The target was the chromosomal replication initiator DnaA C-terminal domain-containing protein from Tannerella forsythia.

Target sequence: MKEWALVNRACRACGVSKEELLSNSRKRDVVVARQMLCYVLRKKGYAWQMCGRVVGRDHATAMHGARVFAEQLSLGETLTVHVWQAFEGANALIASAGDRTCSF

Starting antibody Fv, numbered sequentially along each chain: VH: EVQLVQSGAEVKEPGSSVKVSCKASGGTFRNYLISWVRQAPGQGLEWMGVIAISSGRTNYAQKFQGRVTITADESTTTVYMELSSLRSDDTALYYCARHDLSPINPLASAIPRDPWGQGTLVTVSS VL: AIRMTQSPSSLSASVGDRVTITCRASQSIGSDLNWYQQKPGKAPKVLIYGASSLQSGVPSRFSGSGSGTDFTLTISRLQPEDFATYYCQQDYIAPWSFGGGTKVEIK

Predicted structure:
């Protein structure tokens, strides 16, 4: 599924496993990873229910998480900025490596 | 419709402090980010800092770190900016401005047509 | 902090001209760029947010484009009321920052 590429990228950026991301963990890095993923999925046009399903939460939790991430990013919160730049750097690397020029 | 109304002009002595208010009406105050921006005579816009109303978290420009404090009072829907240790080069027009996190809500019907306050002139006399 | 370089610092144009103002960020800011118009003695007014989204009530002759580091504000048919100073601003990551401004003079 195309959502799994985004999940994997968020996990790499935040240094967490997919199992942790989908768990009930309240560790800061894991919470931020879920919130970032909801933020990204919503910006790509996914419905809130789908954002929730991807992170194992209901739509209201997904909405709240995305809002918290967006706020923390704009305010320059240290962990949030760090993981966002890692996530965005992976996107830029993938784009410059050329999906259009794919190897076999 | 969101409006931001600021307190009146102030004349201050060097070394003193000023506290400018910015009262919001309309919309949902709790969901706002309010920034403060100043403009010295004949100069461009200079960003000072921001507060997220919901959390009370702030970020300040390095130039003002240690001298500026931004606070909010939800009961009066008012944001305050206090600048201490005033100098003559702090003479400026001070604006509050609302930012909306619209990218999170693509149906953001609350995007203001006019998110800036009218400005508050602070003059620091010698 | 992210530096915003705006050019030109001033320009003169005739009514009806197409005007282009550019803004460059010192690092990628995605599409988190706003454009403001300020007339003498007035508070700035939002024209464009998110690089390309037109604020409600702003005439359609204003448009924004770009992403990453290079952004453009375009006025397709300059009107007499467009005489003002224009600023870009990044709100990607605090501390936020403004460009130096572009004064547009009608002539």

All structures and outcomes described here were computed, and no affinity was measured.

## Mutant 1

Following light Tyr92Arg, predicted binding was reduced relative to the starting design, which was kept. In CDR-L3, Tyr92 had packed against and hydrogen bonded to target Trp84. Arginine lost this pairing and brought a positive charge near target Lys43, so both lost aromatic packing and repulsion probably contributed.

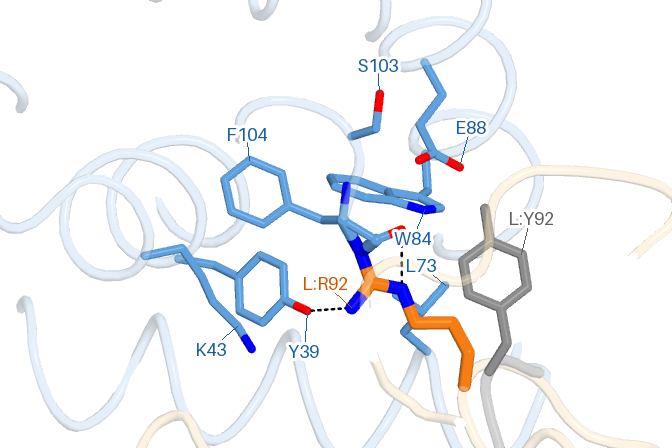
Light Tyr92Arg near target Lys43, Trp84 and Glu88, with the old side chain in gray, the new one in orange and target residues in blue. The close-ups each come from a single predicted structure, whose polar contacts are dashed; the text follows the consensus of the predictions, so the two can differ.

## Mutant 2

The heavy Leu33Gln variant was predicted to engage the target more strongly than the starting design, and became the best design so far. In CDR-H1, leucine had only grazed target Ser74. Glutamine hydrogen bonded to it and packed against target Glu71, suggesting that an amide suited this polar stretch of helix. The binder also shifted: heavy Asn59 moved its hydrogen bond from the backbone of target Leu75 to that of Ser74, and the backbone of heavy Pro106 bonded to target Arg42.

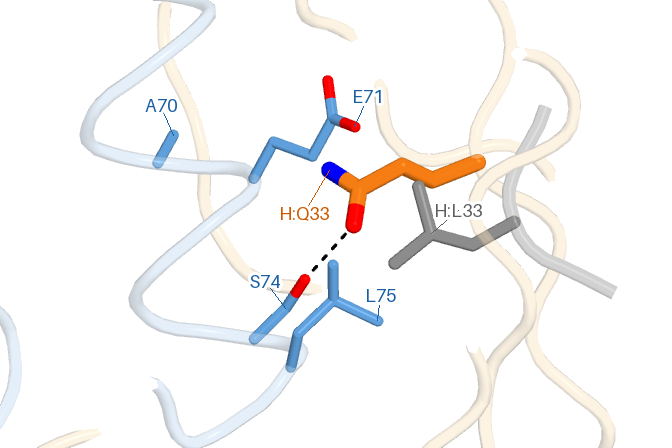
Heavy Leu33Gln with target Ala70, Glu71, Ser74 and Leu75.

## Mutant 3

Engineered into the best design so far, heavy Arg57Asn loosened predicted binding and was not kept. Arg57, in CDR-H2, had hydrogen bonded to target Gln72 while lying against Leu75. Asparagine retained only the Leu75 contact, probably because it was too short to do both. The salt bridge between light Asp91 and target Lys43 also disappeared.

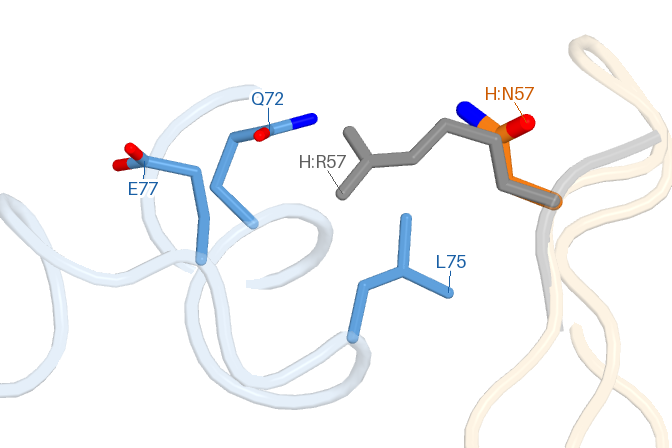
Heavy Arg57Asn with target Gln72, Leu75 and Glu77.

## Mutant 4

After heavy Ser55Asp/heavy Pro106Tyr/light Ser31Tyr, predicted binding was reduced, and the set was dropped. Neither heavy position 55 (CDR-H2) nor light position 31 (CDR-L1) made a stable contact before or after. In CDR-H3, Tyr106 lacked the backbone hydrogen bond that proline had made to target Arg42. Removing the rigid proline may have relaxed the loop, although its effect was not isolated.

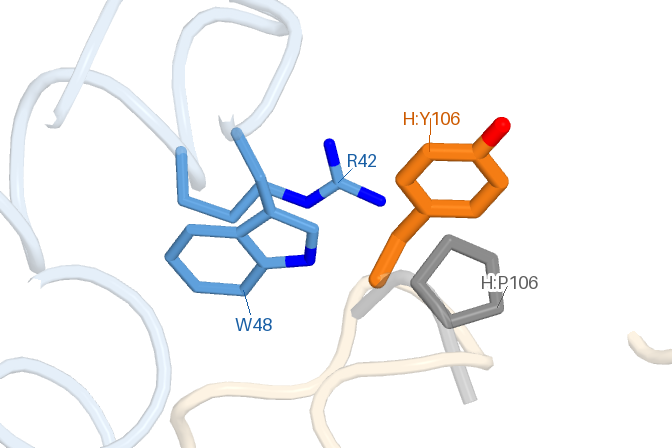
Heavy Pro106Tyr with target Arg42 and Trp48.

## Mutant 5

The heavy Arg57Asn/light Tyr49Asp/light Ile93Ser variant was predicted to bind far less strongly than the best design so far and was discarded. It could not be placed reliably on the target. Besides repeating the unfavorable Arg57Asn, it shortened the light framework residue that had rested on target Lys43 and the CDR-L3 residue that had rested on target Gln85. These losses may have compounded.

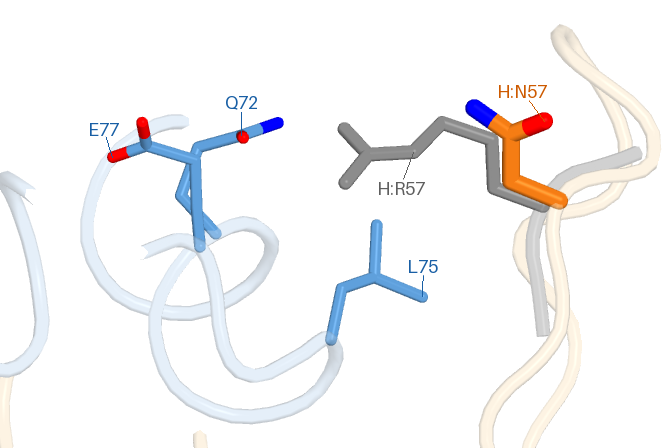
Heavy Arg57Asn, overlaid on the earlier design's pose, with target Gln72, Leu75 and Glu77.

## Mutant 6

Introducing heavy Gln33Leu/heavy Ala108Ser/light Asp91Asn loosened predicted binding, and none was retained. Restoring leucine removed the contacts with target Glu71 and Ser74, and Ser108 (CDR-H3) lost alanine's packing on target Ala66. Neutral Asn91 (CDR-L3) gave up the salt bridge to target Lys43 and bonded to Ser74 through the backbone. The pose shifted and regained some starting contacts. The result agreed with mutant 2 on the value of Gln33, though the other mutations may have contributed.

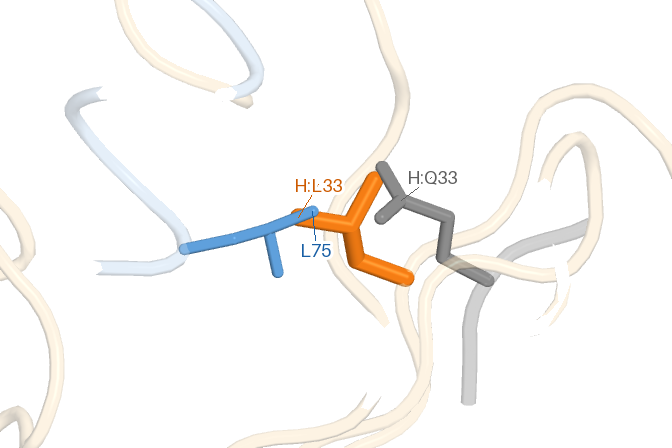
Heavy Gln33Leu near target Leu75, with the earlier binder overlaid on the new pose.

## Mutant 7

Following heavy His99Arg, predicted binding was reduced, so histidine stayed. Both residues at this CDR-H3 position only brushed target Ser74. The binder moved, however, gaining a hydrogen bond from heavy Ser54 to target Glu71 while losing heavy Ala110 packing on target Ala70 and the light Asp91 bridge to target Lys43. The longer, charged side chain may have been difficult to accommodate.

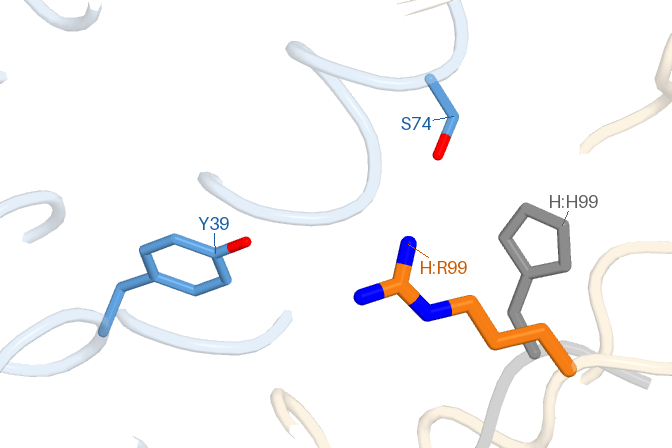
Heavy His99Arg with target Tyr39 and Ser74.

## Mutant 8

The heavy Ser55Arg/heavy Leu101Val/light Ile93Phe variant was predicted to engage the target much less strongly than the best design so far and was rejected. Arg55 formed a new salt bridge with target Glu71, and Phe93 kept isoleucine's contact with target Gln85. In CDR-H3, the shorter Val101 packed on target Ala70 instead of Arg67. The pose changed, and heavy Pro106 and Ala110 lost their contacts. The added charge pair evidently did not offset the combined changes.

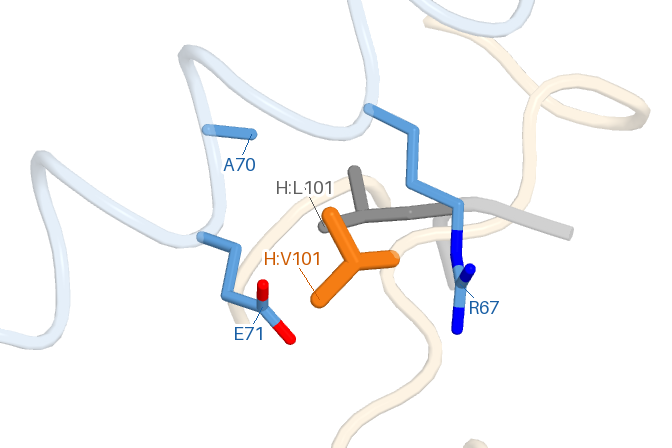
Heavy Leu101Val with target Arg67, Ala70 and Glu71.

## Mutant 9

Combined in the best design so far, heavy Ser109Gly/light Gly30Arg/light Ser31Thr greatly loosened predicted binding and were not kept. In CDR-L1, Arg30 turned a marginal contact with target Glu88 into packing and a salt bridge, while position 31 stayed unengaged. In CDR-H3, Gly109 lost serine's faint contact with target Ala70. The binder shifted, and heavy Leu101, Pro106 and Ala110 all lost contacts. Adding or removing a glycine could have altered either loop's shape.

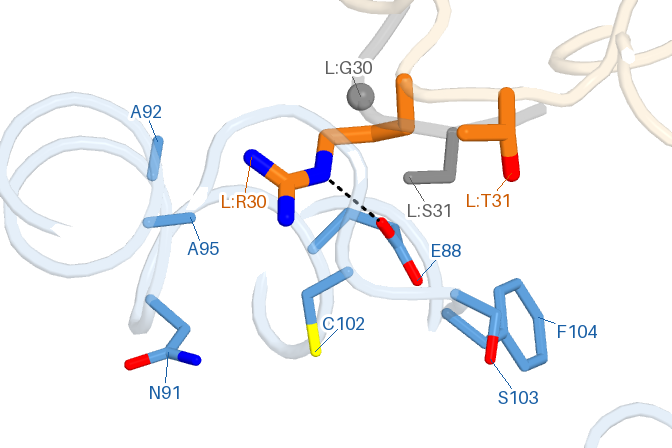
Light Gly30Arg/light Ser31Thr near target Glu88, Asn91, Ala92 and Phe104.

## Mutant 10

Following heavy Asn59Asp/heavy Leu101Pro/light Tyr92Phe, predicted binding was sharply reduced, and the mutant was dropped. No dependable pose emerged. Asn59, in CDR-H2, had bonded to the backbone of target Ser74 and packed on Leu75, and aspartate lacks its hydrogen bond donor. Proline may have distorted CDR-H3 where leucine had met target Arg67. Phenylalanine removed the hydroxyl from a ring that had lain against target Gln85 and Glu88. These effects could not be separated.

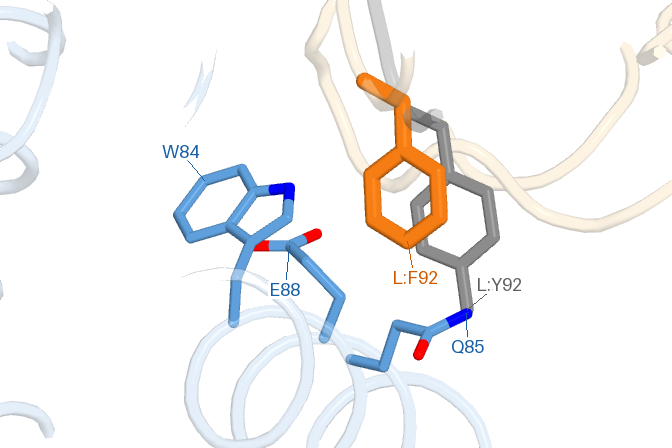
Light Tyr92Phe, overlaid on the earlier design's pose, with target Trp84, Gln85 and Glu88.

## Mutant 11

The heavy Ala110Trp variant was predicted to bind less strongly than the best design so far, so alanine remained. This small CDR-H3 residue had fitted against target Ala70 and Leu73. Tryptophan kept Ala70 and reached target Tyr39 but lost Leu73. Heavy Pro106 also parted from target Arg42, and light Asp91 from target Lys43, suggesting that the large ring crowded its neighbors.

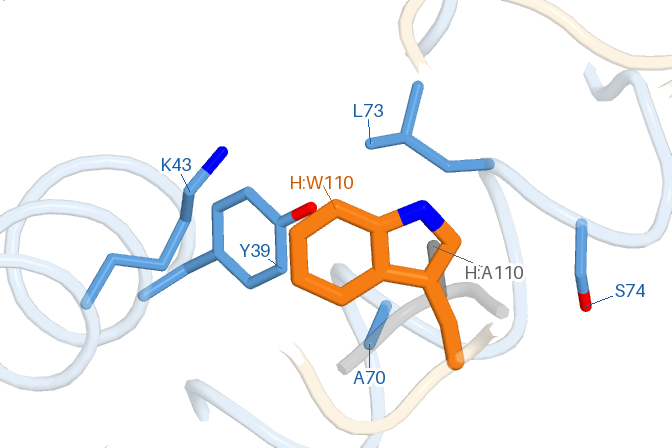
Heavy Ala110Trp with target Tyr39, Lys43, Ala70 and Leu73.

## Mutant 12

Engineering in heavy Asn59Gln/heavy Ser109Ala/light Asp91Gly loosened predicted binding substantially, and the set was discarded. Gln59 still lay against target Leu75 but no longer bonded to the Ser74 backbone, perhaps because its amide extended too far. Gly91 had no side chain to pair with target Lys43, and Ala109 made only glancing contacts. Losing polar anchors on both binder chains plausibly explained the decline.

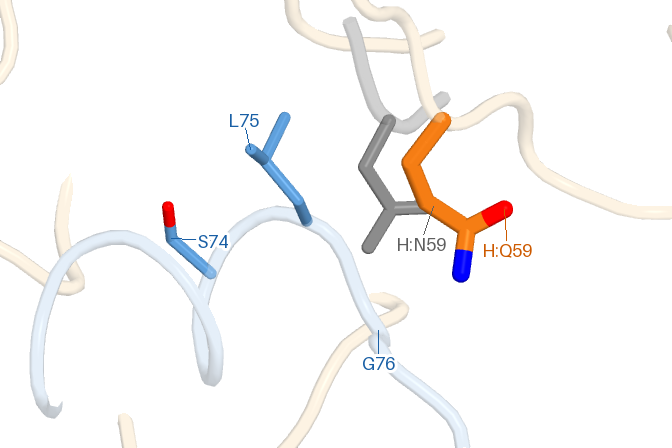
Heavy Asn59Gln with target Ser74, Leu75 and Gly76.

## Mutant 13

With heavy Ser54Val/heavy Leu107Val/light Asp91Ile, predicted binding was reduced, and the mutations were not adopted. Ser54 (CDR-H2) and Leu107 (CDR-H3) had just reached target Glu71 and Arg42, respectively, and neither valine held a contact. Nonpolar Ile91 could not replace the salt bridge to target Lys43. The shifted pose added contacts, including heavy Ser55 with target Glu71, but cost packing by heavy Gln33, Leu101 and Pro103.

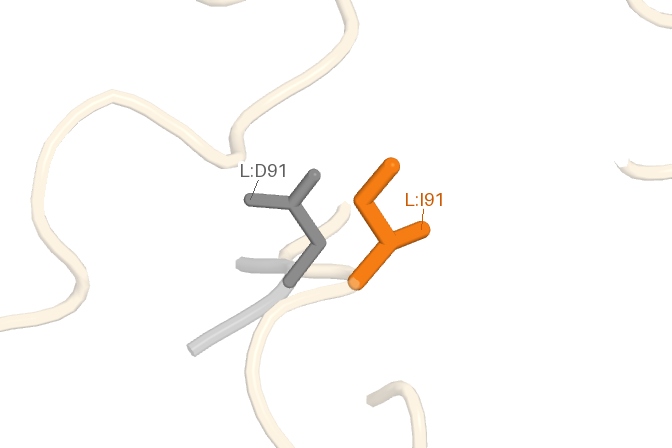
Light Asp91Ile, with the earlier binder overlaid on the new pose and no target residue near enough to be shown.

## Mutant 14

The heavy Leu101Arg variant was predicted to engage the target less strongly than the best design so far and was set aside. Leucine had packed against target Arg67, whereas arginine found no stable partner, possibly because the like charges repelled. The binder moved, and the CDR-H3 contacts with target Arg42, Met63 and Ala70 were lost.

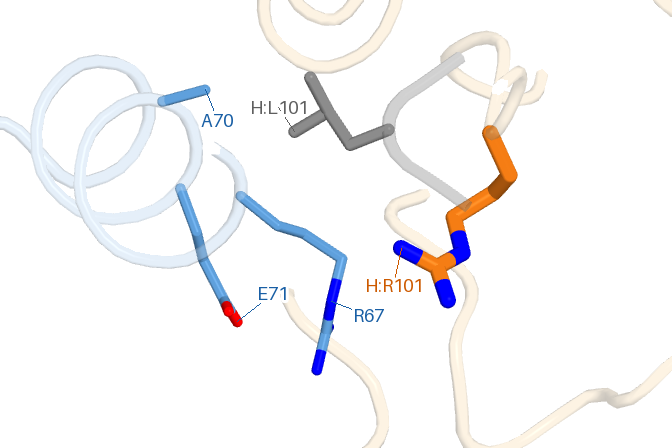
Heavy Leu101Arg with target Arg67, Ala70 and Glu71.

## Mutant 15

Introduced together, heavy Asn31Tyr/heavy Arg57Ile/heavy Asn59Gln severely loosened predicted binding and were rejected. The model gave no trustworthy placement. Asn31, in CDR-H1, had only skimmed target Arg67, but Arg57 and Asn59 had both packed on target Leu75 while bonding to Gln72 and the Ser74 backbone, respectively. In line with mutants 3 and 12, replacing both probably undermined the CDR-H2 contact patch.

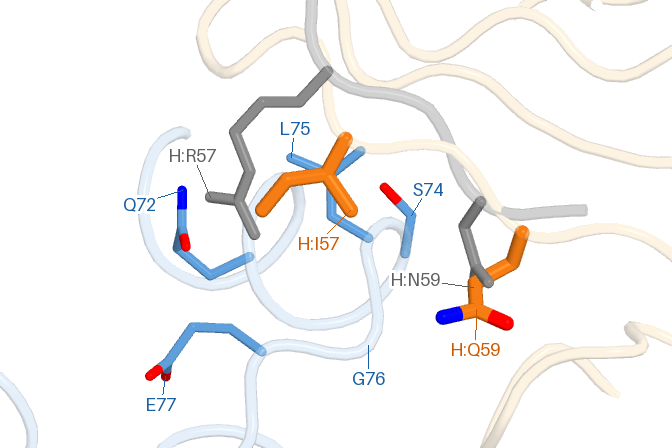
Heavy Asn59Gln/heavy Arg57Ile, overlaid on the earlier design's pose, with target Gln72, Ser74, Leu75 and Glu77.

## Mutant 16

Following light Tyr49Phe, predicted binding was reduced, and tyrosine was retained. The framework tyrosine had packed against target Lys43, whereas phenylalanine made no lasting contact. Since only the hydroxyl was removed, that group may have helped keep the ring beside the charged lysine.

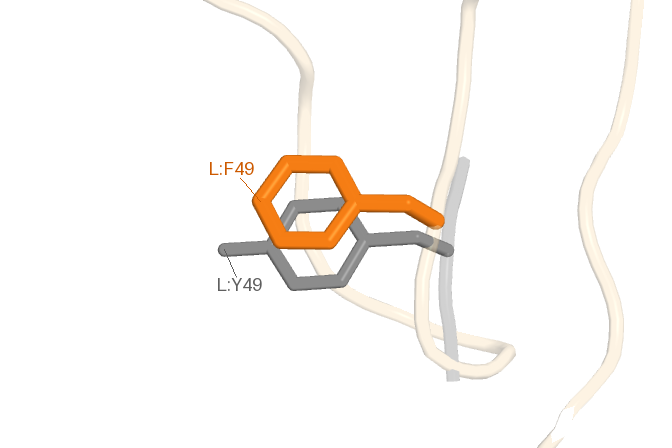
Light Tyr49Phe, with the earlier binder overlaid on the new pose and no target residue within drawing distance.

## Mutant 17

The heavy Asn105Leu/heavy Leu107Arg/light Trp96Tyr variant was predicted to engage the target more strongly than the best design so far, and all its mutations were kept. In CDR-H3, Leu105 grazed target Arg42 where asparagine had been unengaged, and Arg107 lost leucine's slight contact with that residue. In CDR-L3, Tyr96 packed on target Ser74 as tryptophan had.

The larger changes involved unmutated residues. As the pose shifted, heavy Pro103 moved from target Met63 to Tyr39 and Lys43, and heavy Ile104 packed against target Trp48. This repacking probably outweighed the lost contacts of heavy Pro106 and Ala110, but no individual mutation could be credited.

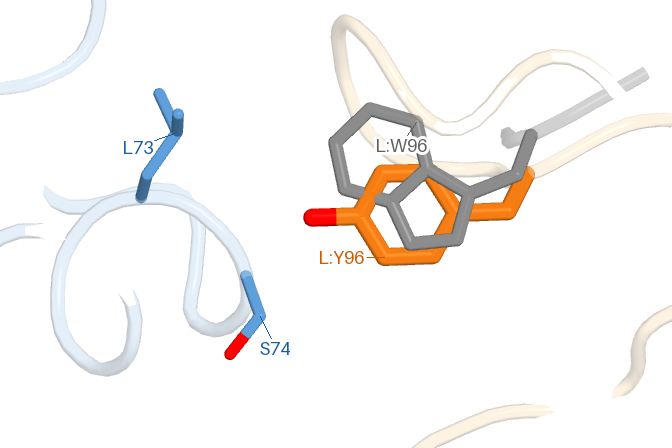
Light Trp96Tyr with target Leu73 and Ser74.

## Final design

Mutant 17 was the best design overall, carrying heavy Leu33Gln/heavy Asn105Leu/heavy Leu107Arg/light Trp96Tyr. It was predicted to bind far better than the starting design, with moderate confidence in the modelled interface.

Final sequence: VH: EVQLVQSGAEVKEPGSSVKVSCKASGGTFRNYQISWVRQAPGQGLEWMGVIAISSGRTNYAQKFQGRVTITADESTTTVYMELSSLRSDDTALYYCARHDLSPILPRASAIPRDPWGQGTLVTVSS VL: AIRMTQSPSSLSASVGDRVTITCRASQSIGSDLNWYQQKPGKAPKVLIYGASSLQSGVPSRFSGSGSGTDFTLTISRLQPEDFATYYCQQDYIAPYSFGGGTKVEIK

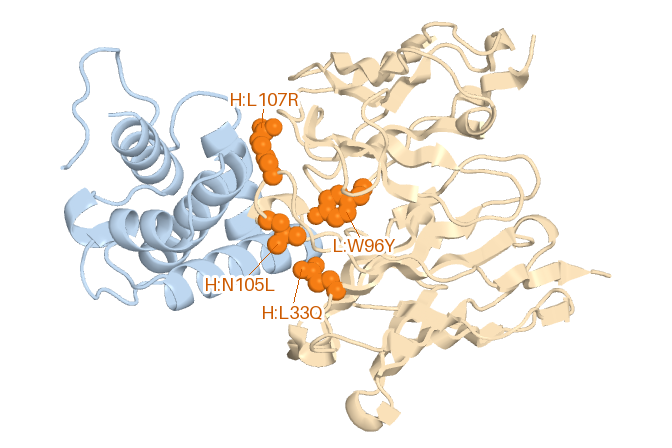
The final complex, with the target in pale blue, the binder in pale orange and side chains that differ from the start as orange spheres.

## What the predictions favored

Along the helical stretch from target Glu71 to Leu75, the predictions favored polar side chains able both to pack and to hydrogen bond. Heavy Gln33, the only gain traced to a single mutation, bonded to target Ser74. The long heavy Arg57 reached target Gln72, and the short heavy Asn59 met the Ser74 backbone. Both joined heavy Ala52 around target Leu75, while heavy His99 and light Tyr96 lay against Ser74.

Elsewhere, nonpolar and aromatic packing was favored. Heavy Pro103 rested on target Tyr39 and Lys43 and made a backbone hydrogen bond with the latter, and heavy Ile104 contacted target Arg42, Trp48, Ala66 and Arg67. Light Tyr92 and Ile93 covered target Trp84, Gln85 and Glu88. Target Lys43 appeared to suit an acidic partner, supplied by light Asp91 earlier and light Asp32 in the final pose.

The predictions disfavored arginine at light 92 and heavy 101, near basic target residues, as well as larger side chains at heavy 99 and 110, shortening heavy Arg57 and removing the hydroxyl of light Tyr49. Every mutant that replaced heavy Asn59 or light Asp91 also fared worse, though always with other mutations present. New salt bridges to target Glu71 or Glu88 did not rescue mutants in which CDR-H3 lost contacts.